Refining a minibinder against an Asp23/Gls24 family protein

The target is an Asp23/Gls24 family envelope stress response protein from a Chloroflexota bacterium, and the sequence used here may be a single domain of it.

Target sequence: MKDDTIHTQDTQTRATTDAYLTLTHRAVANFIVHVLRQHPAVLAIGQPATPITADDAWQAIQLPSITDVTVLVTMGAEVDLTAQRQLLQAELTQRLGNWLERPVAIIIHVTAVAPVV

The site centres on a target helix bearing R26, A27, N30, F31, H34 and R37. Around it lie Y20 and L21, a loop carrying D55, and a stretch from R95 to E101 that includes W99. The binder, a 92-residue miniprotein, covers this surface with four strands, their loops and its second helix.

Starting binder: SEENRRLYAALREETRRLAAERGYELVEEEEYEEEGEAIYQEVMFNFRSASGKNLPIFIFYSSSYGEPEFASAESNRRFIESVIRRAREALQ

Modelled complex:
């Protein structure tokens, strides 16, 4: 326990660190999208597909809990899909686990393949 | 809004400054910006403390969603409190 008291819920969220430290769906999803953007093989996410560069791409991330993440990805046609899926899963597992300070389960589904522009 | 964009910039700068003042190693800094229907900005800092602990700090801002948000583990709370205070002071 880093603190031994529960902070109040009526403090204005933008002004308090407790609001920032309560990991939101949007925050975790945006971090996941950030990691995916580092991989040129990832073109889009979700169904229907949302380009990985869109500012609302985070909405396509399914988080039934912060430790169970499913991502539907559209990948470039000319890549080794199995290898890229495994790479993404390993990297997300490592980076989210470090960031959240606990193990996470990552499932990557390649739902579409498209030519890289 | 312009106020929120300035807050994002101040949070980013004070994160970098405070980490440097504490002697944290900047292992990686990853940034992204997109201007489409809305302005979106983000930065991921990976710092390492003097004791070797990883200190990942993620900050993002979208003009569509309102105020910038920090995302980090609870163990970084005091660092983030200090950054927020410094950023607010810088905007006064």
């Amino acid at each position: 326990m880093k603190d031994d008291t529960i902070h109040t819920q009526d403090t204005q969220t933008r002004a308090t660190t407790d609001a920032y430290l309560t990991l939101t769906h949007r925050a975790v999803a945006n971090f996941i999208v950030h990691v995916l953007r580092q991989h040129p093989a990832v073109l889009a996410i979700g169904q229907p597909a949302t380009p990985i560069t869109a500012d609302d791409a985070w909405q396509a991330i399914q988080l039934p809990s912060i430790t169970d993440v499913t991502v539907l990805v559209t990948m470039g046609a000319e890549v080794d899909l199995t290898a890229q899926r495994q790479l993404l899963q390993a990297e997300l597992t490592q980076r989210l686990g470090n960031w959240l300070e606990r193990p996470v389960a990552i499932i990557i589904h390649v739902t579409a393949v498209a030519p890289v522009v | 809004s312009e106020e929120n964009r300035r807050l994002y910039a101040a949070l980013r700068e004070e994160t970098r400054r405070l980490a440097a003042e504490r002697g944290y190693e900047l292992v990686e800094e990853e940034e992204y910006e997109e201007e489409g229907e809305a302005i979106y900005q983000e930065v991921m800092f990976n710092f390492r403390s003097a004791s070797g602990k990883n200190l990942p700090i993620f900050i993002f801002y979208s003009s569509s969603y309102g105020e910038p948000e920090f995302a980090s583990a609870e163990s970084n709370r005091r660092f983030i409190e200090s950054v927020i205070r410094r950023a607010r002071e810088a905007l006064q």

All structures and changes in binding described here come from a model's predictions, and none is measured. Each round makes one or more swaps in the baseline, the best design so far, and compares the result with it.

The first round tries Y40D, on the binder's second strand, and brings a large predicted loss. The tyrosine hydrogen bonds to target N30 and rests against D55. With aspartate, the model cannot place the binder reliably, so the new contacts are unknown. The shorter side chain probably cannot reach N30, and it would put a negative charge near that of D55.

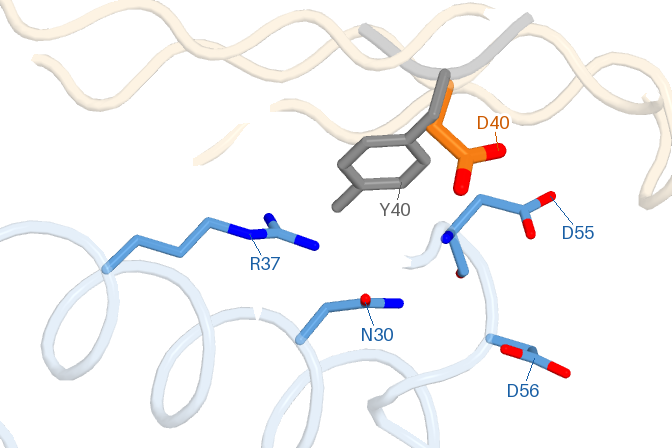
Y40D laid onto the earlier pose near target N30, R37, D55 and D56, with the old side chain gray, the new one orange and target residues blue. Dashes in these pictures mark polar contacts in a single prediction; a bond that most other predictions lack is treated as absent in the text.

With E69Q, on the fourth strand, the modelled interaction gets weaker. Binder E69 forms a salt bridge with target R26. Glutamine has nearly the same size and shape but no charge, which points to the lost attraction as the cause, although the variant's pose is too uncertain to show this.

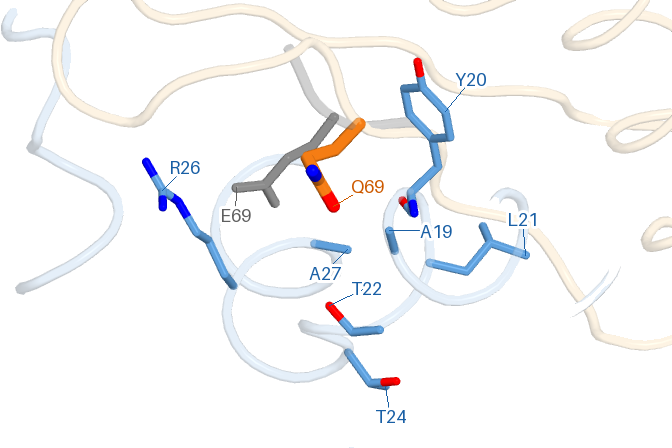
E69Q and its surroundings, including target T24, R26 and A27.

E81N, in the binder's second helix, leaves predicted binding about where it was. The glutamate lies against target T17, whereas the shorter asparagine only grazes it. That contact seems to contribute little, and the baseline keeps E81.

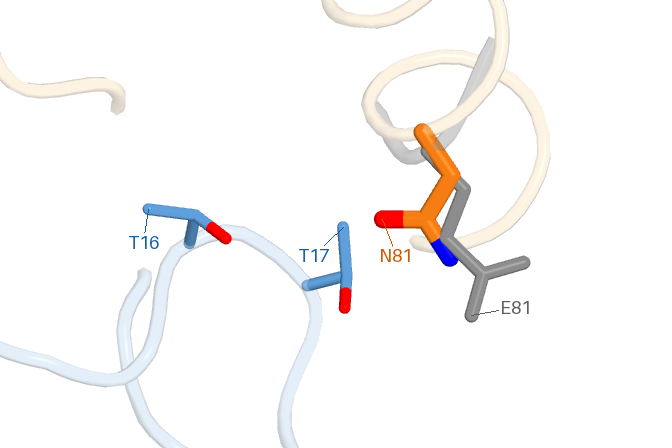
E81N beside target T16 and T17.

A71E, on the fourth strand, produces a large predicted loss. The alanine sits against target W99 and hydrogen bonds to it through the binder's backbone. No dependable pose emerges for the variant. A backbone bond requires a close approach, so a longer, charged side chain may simply have nowhere to go.

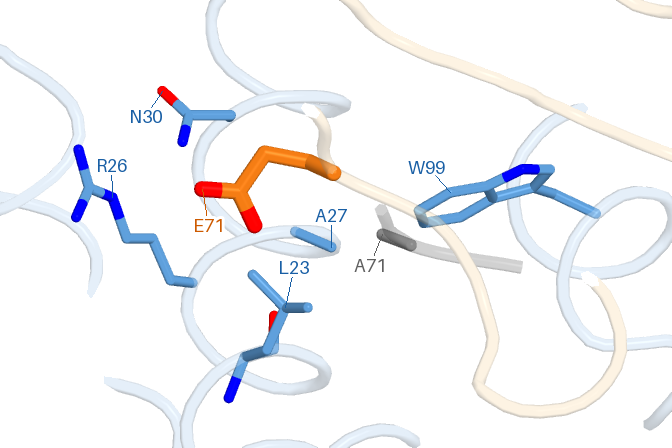
A71E among target L23, R26, A27, N30 and W99.

The next round makes P56R, on the third strand, and the modelled interaction gets stronger. Proline touches only target W99. Arginine keeps that contact, extends along N98 and hydrogen bonds to the backbone of N98, while binder A71 gains a contact with target A27. Arginine likely suits this spot because its long stem can lie against an aromatic ring while its tip donates a hydrogen bond. P56R enters the baseline.

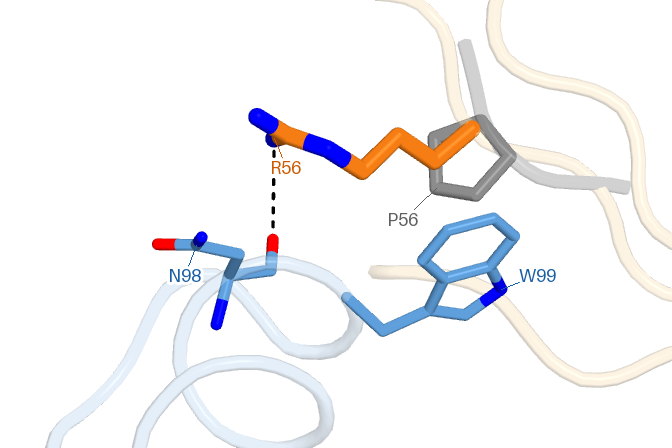
P56R next to target N98 and W99.

A38R, in a binder loop, makes no appreciable difference to predicted binding. Alanine hardly reaches target D55, and the same is true of arginine. Opposite charges might look like a natural match, but no salt bridge forms in the model, and the swap is not kept.

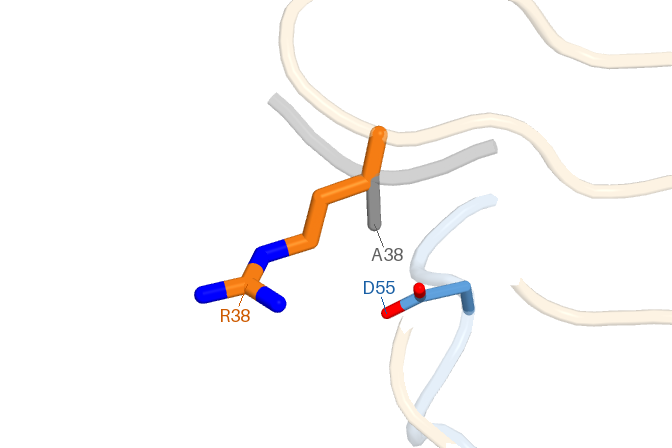
A38R near target D55.

For S64W, in the loop after the third strand, the modelled interaction gets much weaker. The serine hydrogen bonds to target D55. Tryptophan presses against D55 and D56 without making that bond, and binder Y40 loses its own contact with D55. This acidic loop appears better served by a small hydroxyl than by a bulky ring that may crowd its neighbours.

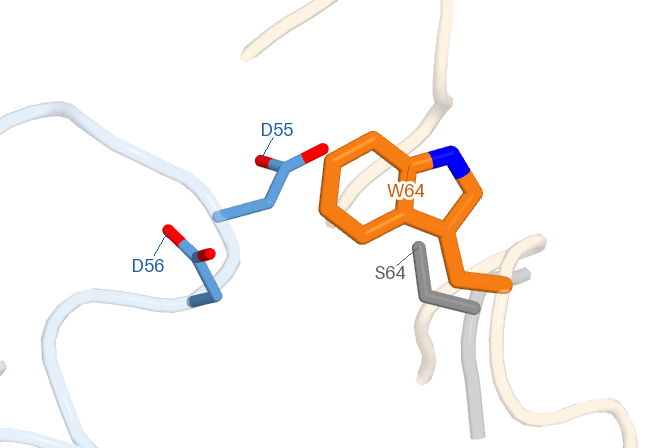
S64W beside target D55 and D56.

E34L, on the first strand, gives a predicted loss. Binder E34 only brushes target T53, while leucine settles against A54 and D55 and the binder shifts its pose. The added contact may come at the price of a poorer overall fit, though the contacts do not establish the cause.

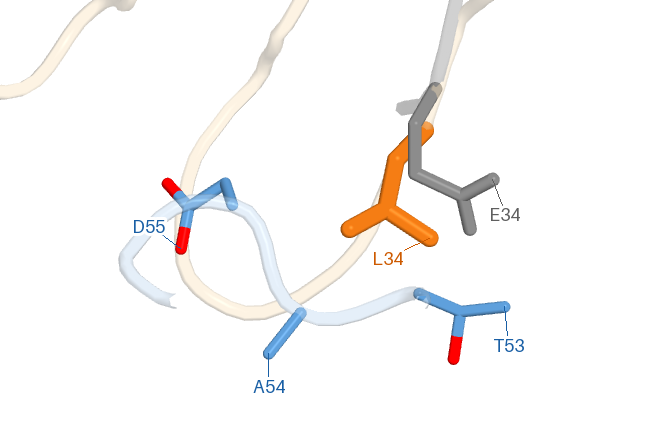
E34L with target T53, A54 and D55.

The paired swaps F58Y/R88L weaken the modelled interaction. Binder F58, on the third strand, nestles among target N30, F31, H34 and W99. Tyrosine adds a hydrogen bond to the backbone of N30 but gives up the contact with H34. At position 88, leucine reaches target Y20, where arginine has no lasting partner. Elsewhere, binder E81 picks up T17, but Y40 parts from D55 and E42 loses its salt bridge to R37. Those losses may outweigh the gains, and neither swap can be blamed individually.

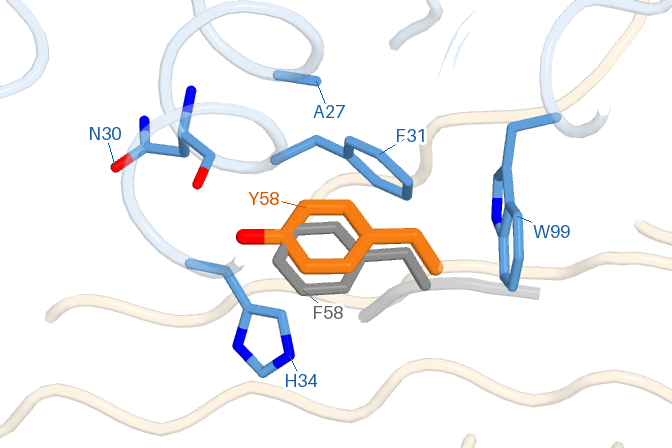
F58Y among target A27, N30, F31, H34 and W99.

R77L, in the second helix, leads to a predicted loss. In the current baseline the arginine has no consistent contact with the target. Leucine touches target T17, and binder M44 gains a contact with R95. These additions do not account for the decline, and R77 stays.

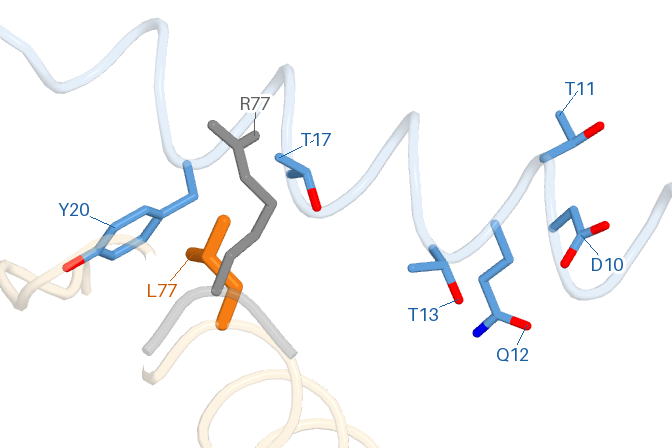
R77L with nearby target residues including T13, T17 and Y20.

With F60L/E69N, the modelled interaction gets far weaker. Binder F60, on the third strand, covers target R26, A27 and N30, while E69 hydrogen bonds to T24 and pairs with R26. The model finds no trustworthy placement for the variant. Asparagine removes the same charge that glutamine did, which could explain part of the loss, but the effect of the leucine cannot be separated out.

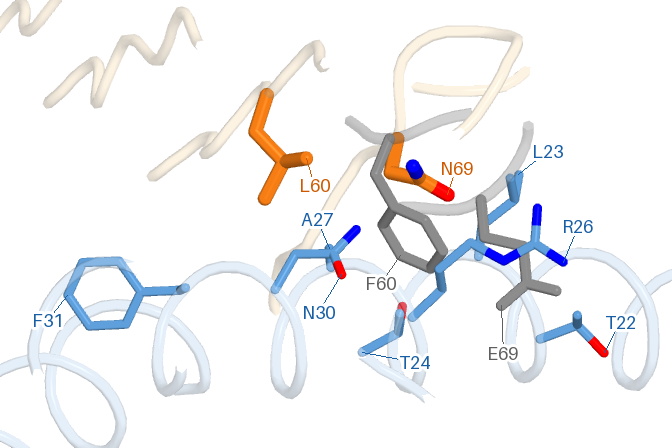
F60L/E69N with target residues including T24, R26, A27 and N30.

E42M, on the second strand, comes out as a predicted loss. The glutamate lies against target H34, hydrogen bonds to it and forms a salt bridge with R37. Methionine preserves only the packing. The pose shifts, binder Y32 moves from R37 to H34, and the hydrogen bonds from binder E30 to H34 and from Y40 to N30 disappear. The carboxylate probably helps hold the sheet in register on the target helix.

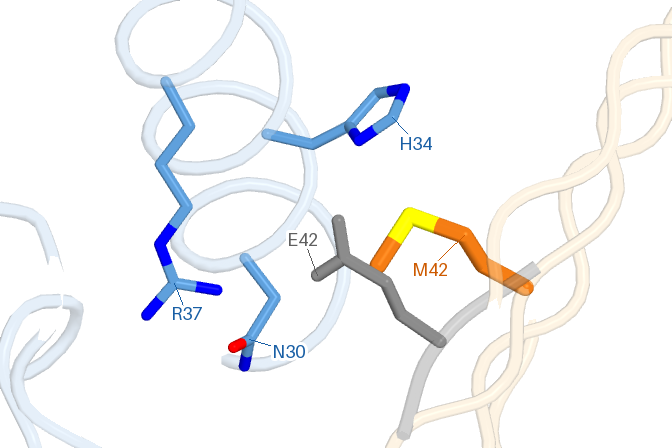
E42M facing target N30, H34 and R37.

M44P/F60H yields a predicted gain. On the second strand, methionine touches target F31, H34 and W99, and proline keeps H34 and W99. On the third, histidine retains the phenylalanine's contact with N30 but lets go of R26 and A27. The binder shifts, bringing I39 against target D55 and moving the hydrogen bond of Y40 from N30 to R37. The salt bridge from binder E30 to R95 and the contact of Y32 with R37 are lost.

Both new side chains touch less of the target, so the benefit may lie in how the binder reseats itself. Neither swap is tested alone, and both pass into the baseline.

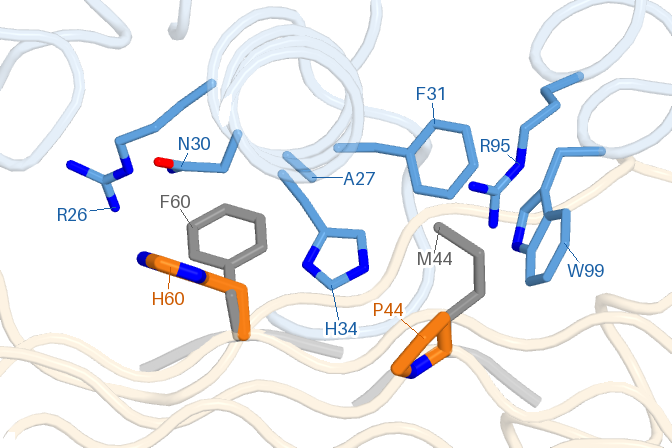
M44P/F60H with target R26, A27, N30, F31, H34, R95 and W99.

A73V, in the loop after the fourth strand, causes a large predicted loss. The alanine fits against target L100 and E101, and its backbone hydrogen bonds to the backbone of W99. Valine still touches L100 and E101, but the backbone bond is gone and the pose moves. Binder E30 also loses a hydrogen bond to Q38, Y65 loses one to N30, and I39 leaves D55. The branched side chain plausibly holds the two backbones too far apart.

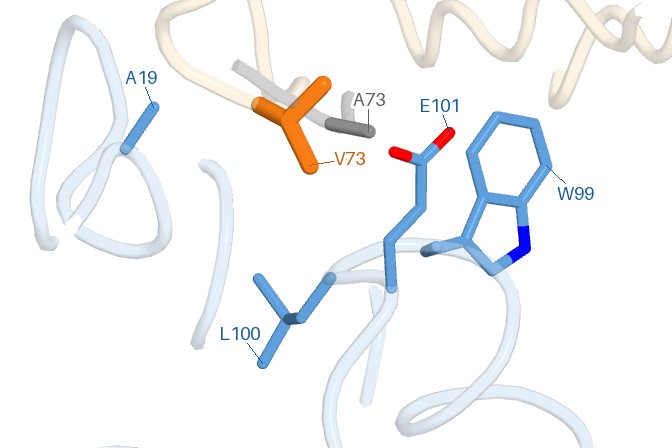
A73V near target W99, L100 and E101.

E69Q is tried on the updated baseline, and the modelled interaction gets much weaker. Glutamine still lies against target R26, but the salt bridge is absent, as is the hydrogen bond from binder Y65 to N30. Since the packing survives, this strengthens the inference that the charge is what matters at position 69.

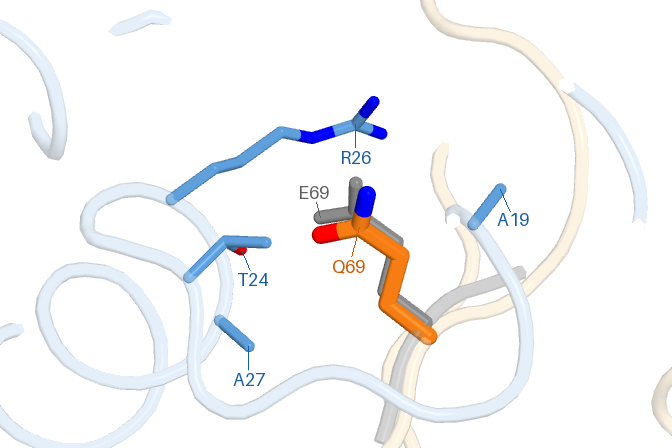
E69Q alongside target T24, R26 and A27.

P44Y, on the second strand, brings a predicted gain. Proline touches target H34 and W99, whereas tyrosine lies against F31 and H34. Binder E30 recovers its salt bridge to R95, Y32 returns to R37, and Y65 hydrogen bonds to W58 in place of N30. The contacts of binder I39 with D55 and A71 with A27 drop away. Tyrosine may help by offering a broad ring to the target's rings, and by fitting a strand more naturally than proline. It joins the baseline.

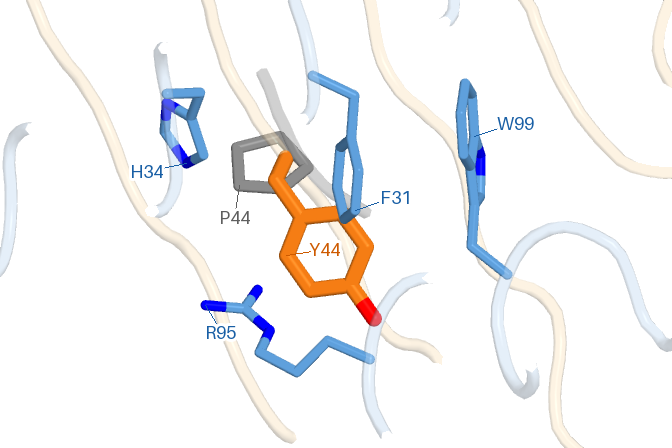
P44Y with target F31, H34, R95 and W99.

That design is the best of the run, differing from the start by M44Y/P56R/F60H. Its predicted gain over the starting binder is large, and the model is confident in its interface.

Final binder: SEENRRLYAALREETRRLAAERGYELVEEEEYEEEGEAIYQEVYFNFRSASGKNLRIFIHYSSSYGEPEFASAESNRRFIESVIRRAREALQ

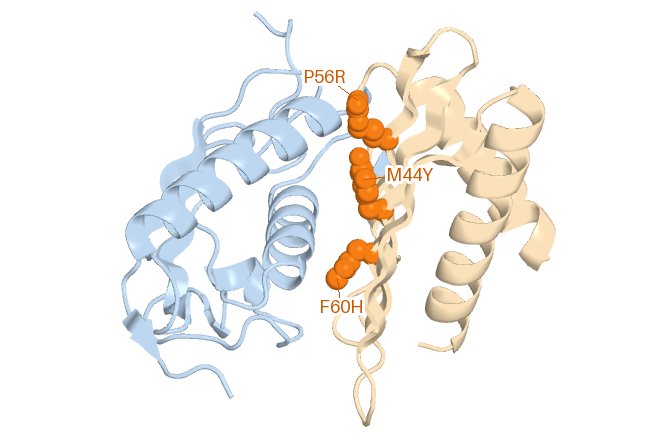
The whole final complex, with the target pale blue, the binder pale orange and the side chains that differ from the start as orange spheres.

Against this target, the predictions favor an aromatic centre bordered by well-placed polar groups. Binder Y44 and F58 cover target F31 and H34, and the long side chain of R56 lies along N98 and W99. H60 sits against N30, though its own contribution is unresolved. Around this centre, the predictions favor acidic side chains at binder position 69, facing R26, and position 42, facing H34 and R37. Tyrosine suits position 40, near R37 and D55, and a small hydrogen bond donor suits position 64, beside D55. Alanine is favored at 71 and 73, where the binder's backbone runs close to target W99.

The changes to avoid are neutralizing E42 or E69, putting an acid at 40, and enlarging the side chains at 64, 71 or 73. At the margins, the swaps at 38 and 81 make little predicted difference, and leucine at 34 or 77 weakens the modelled interaction despite touching more of the target.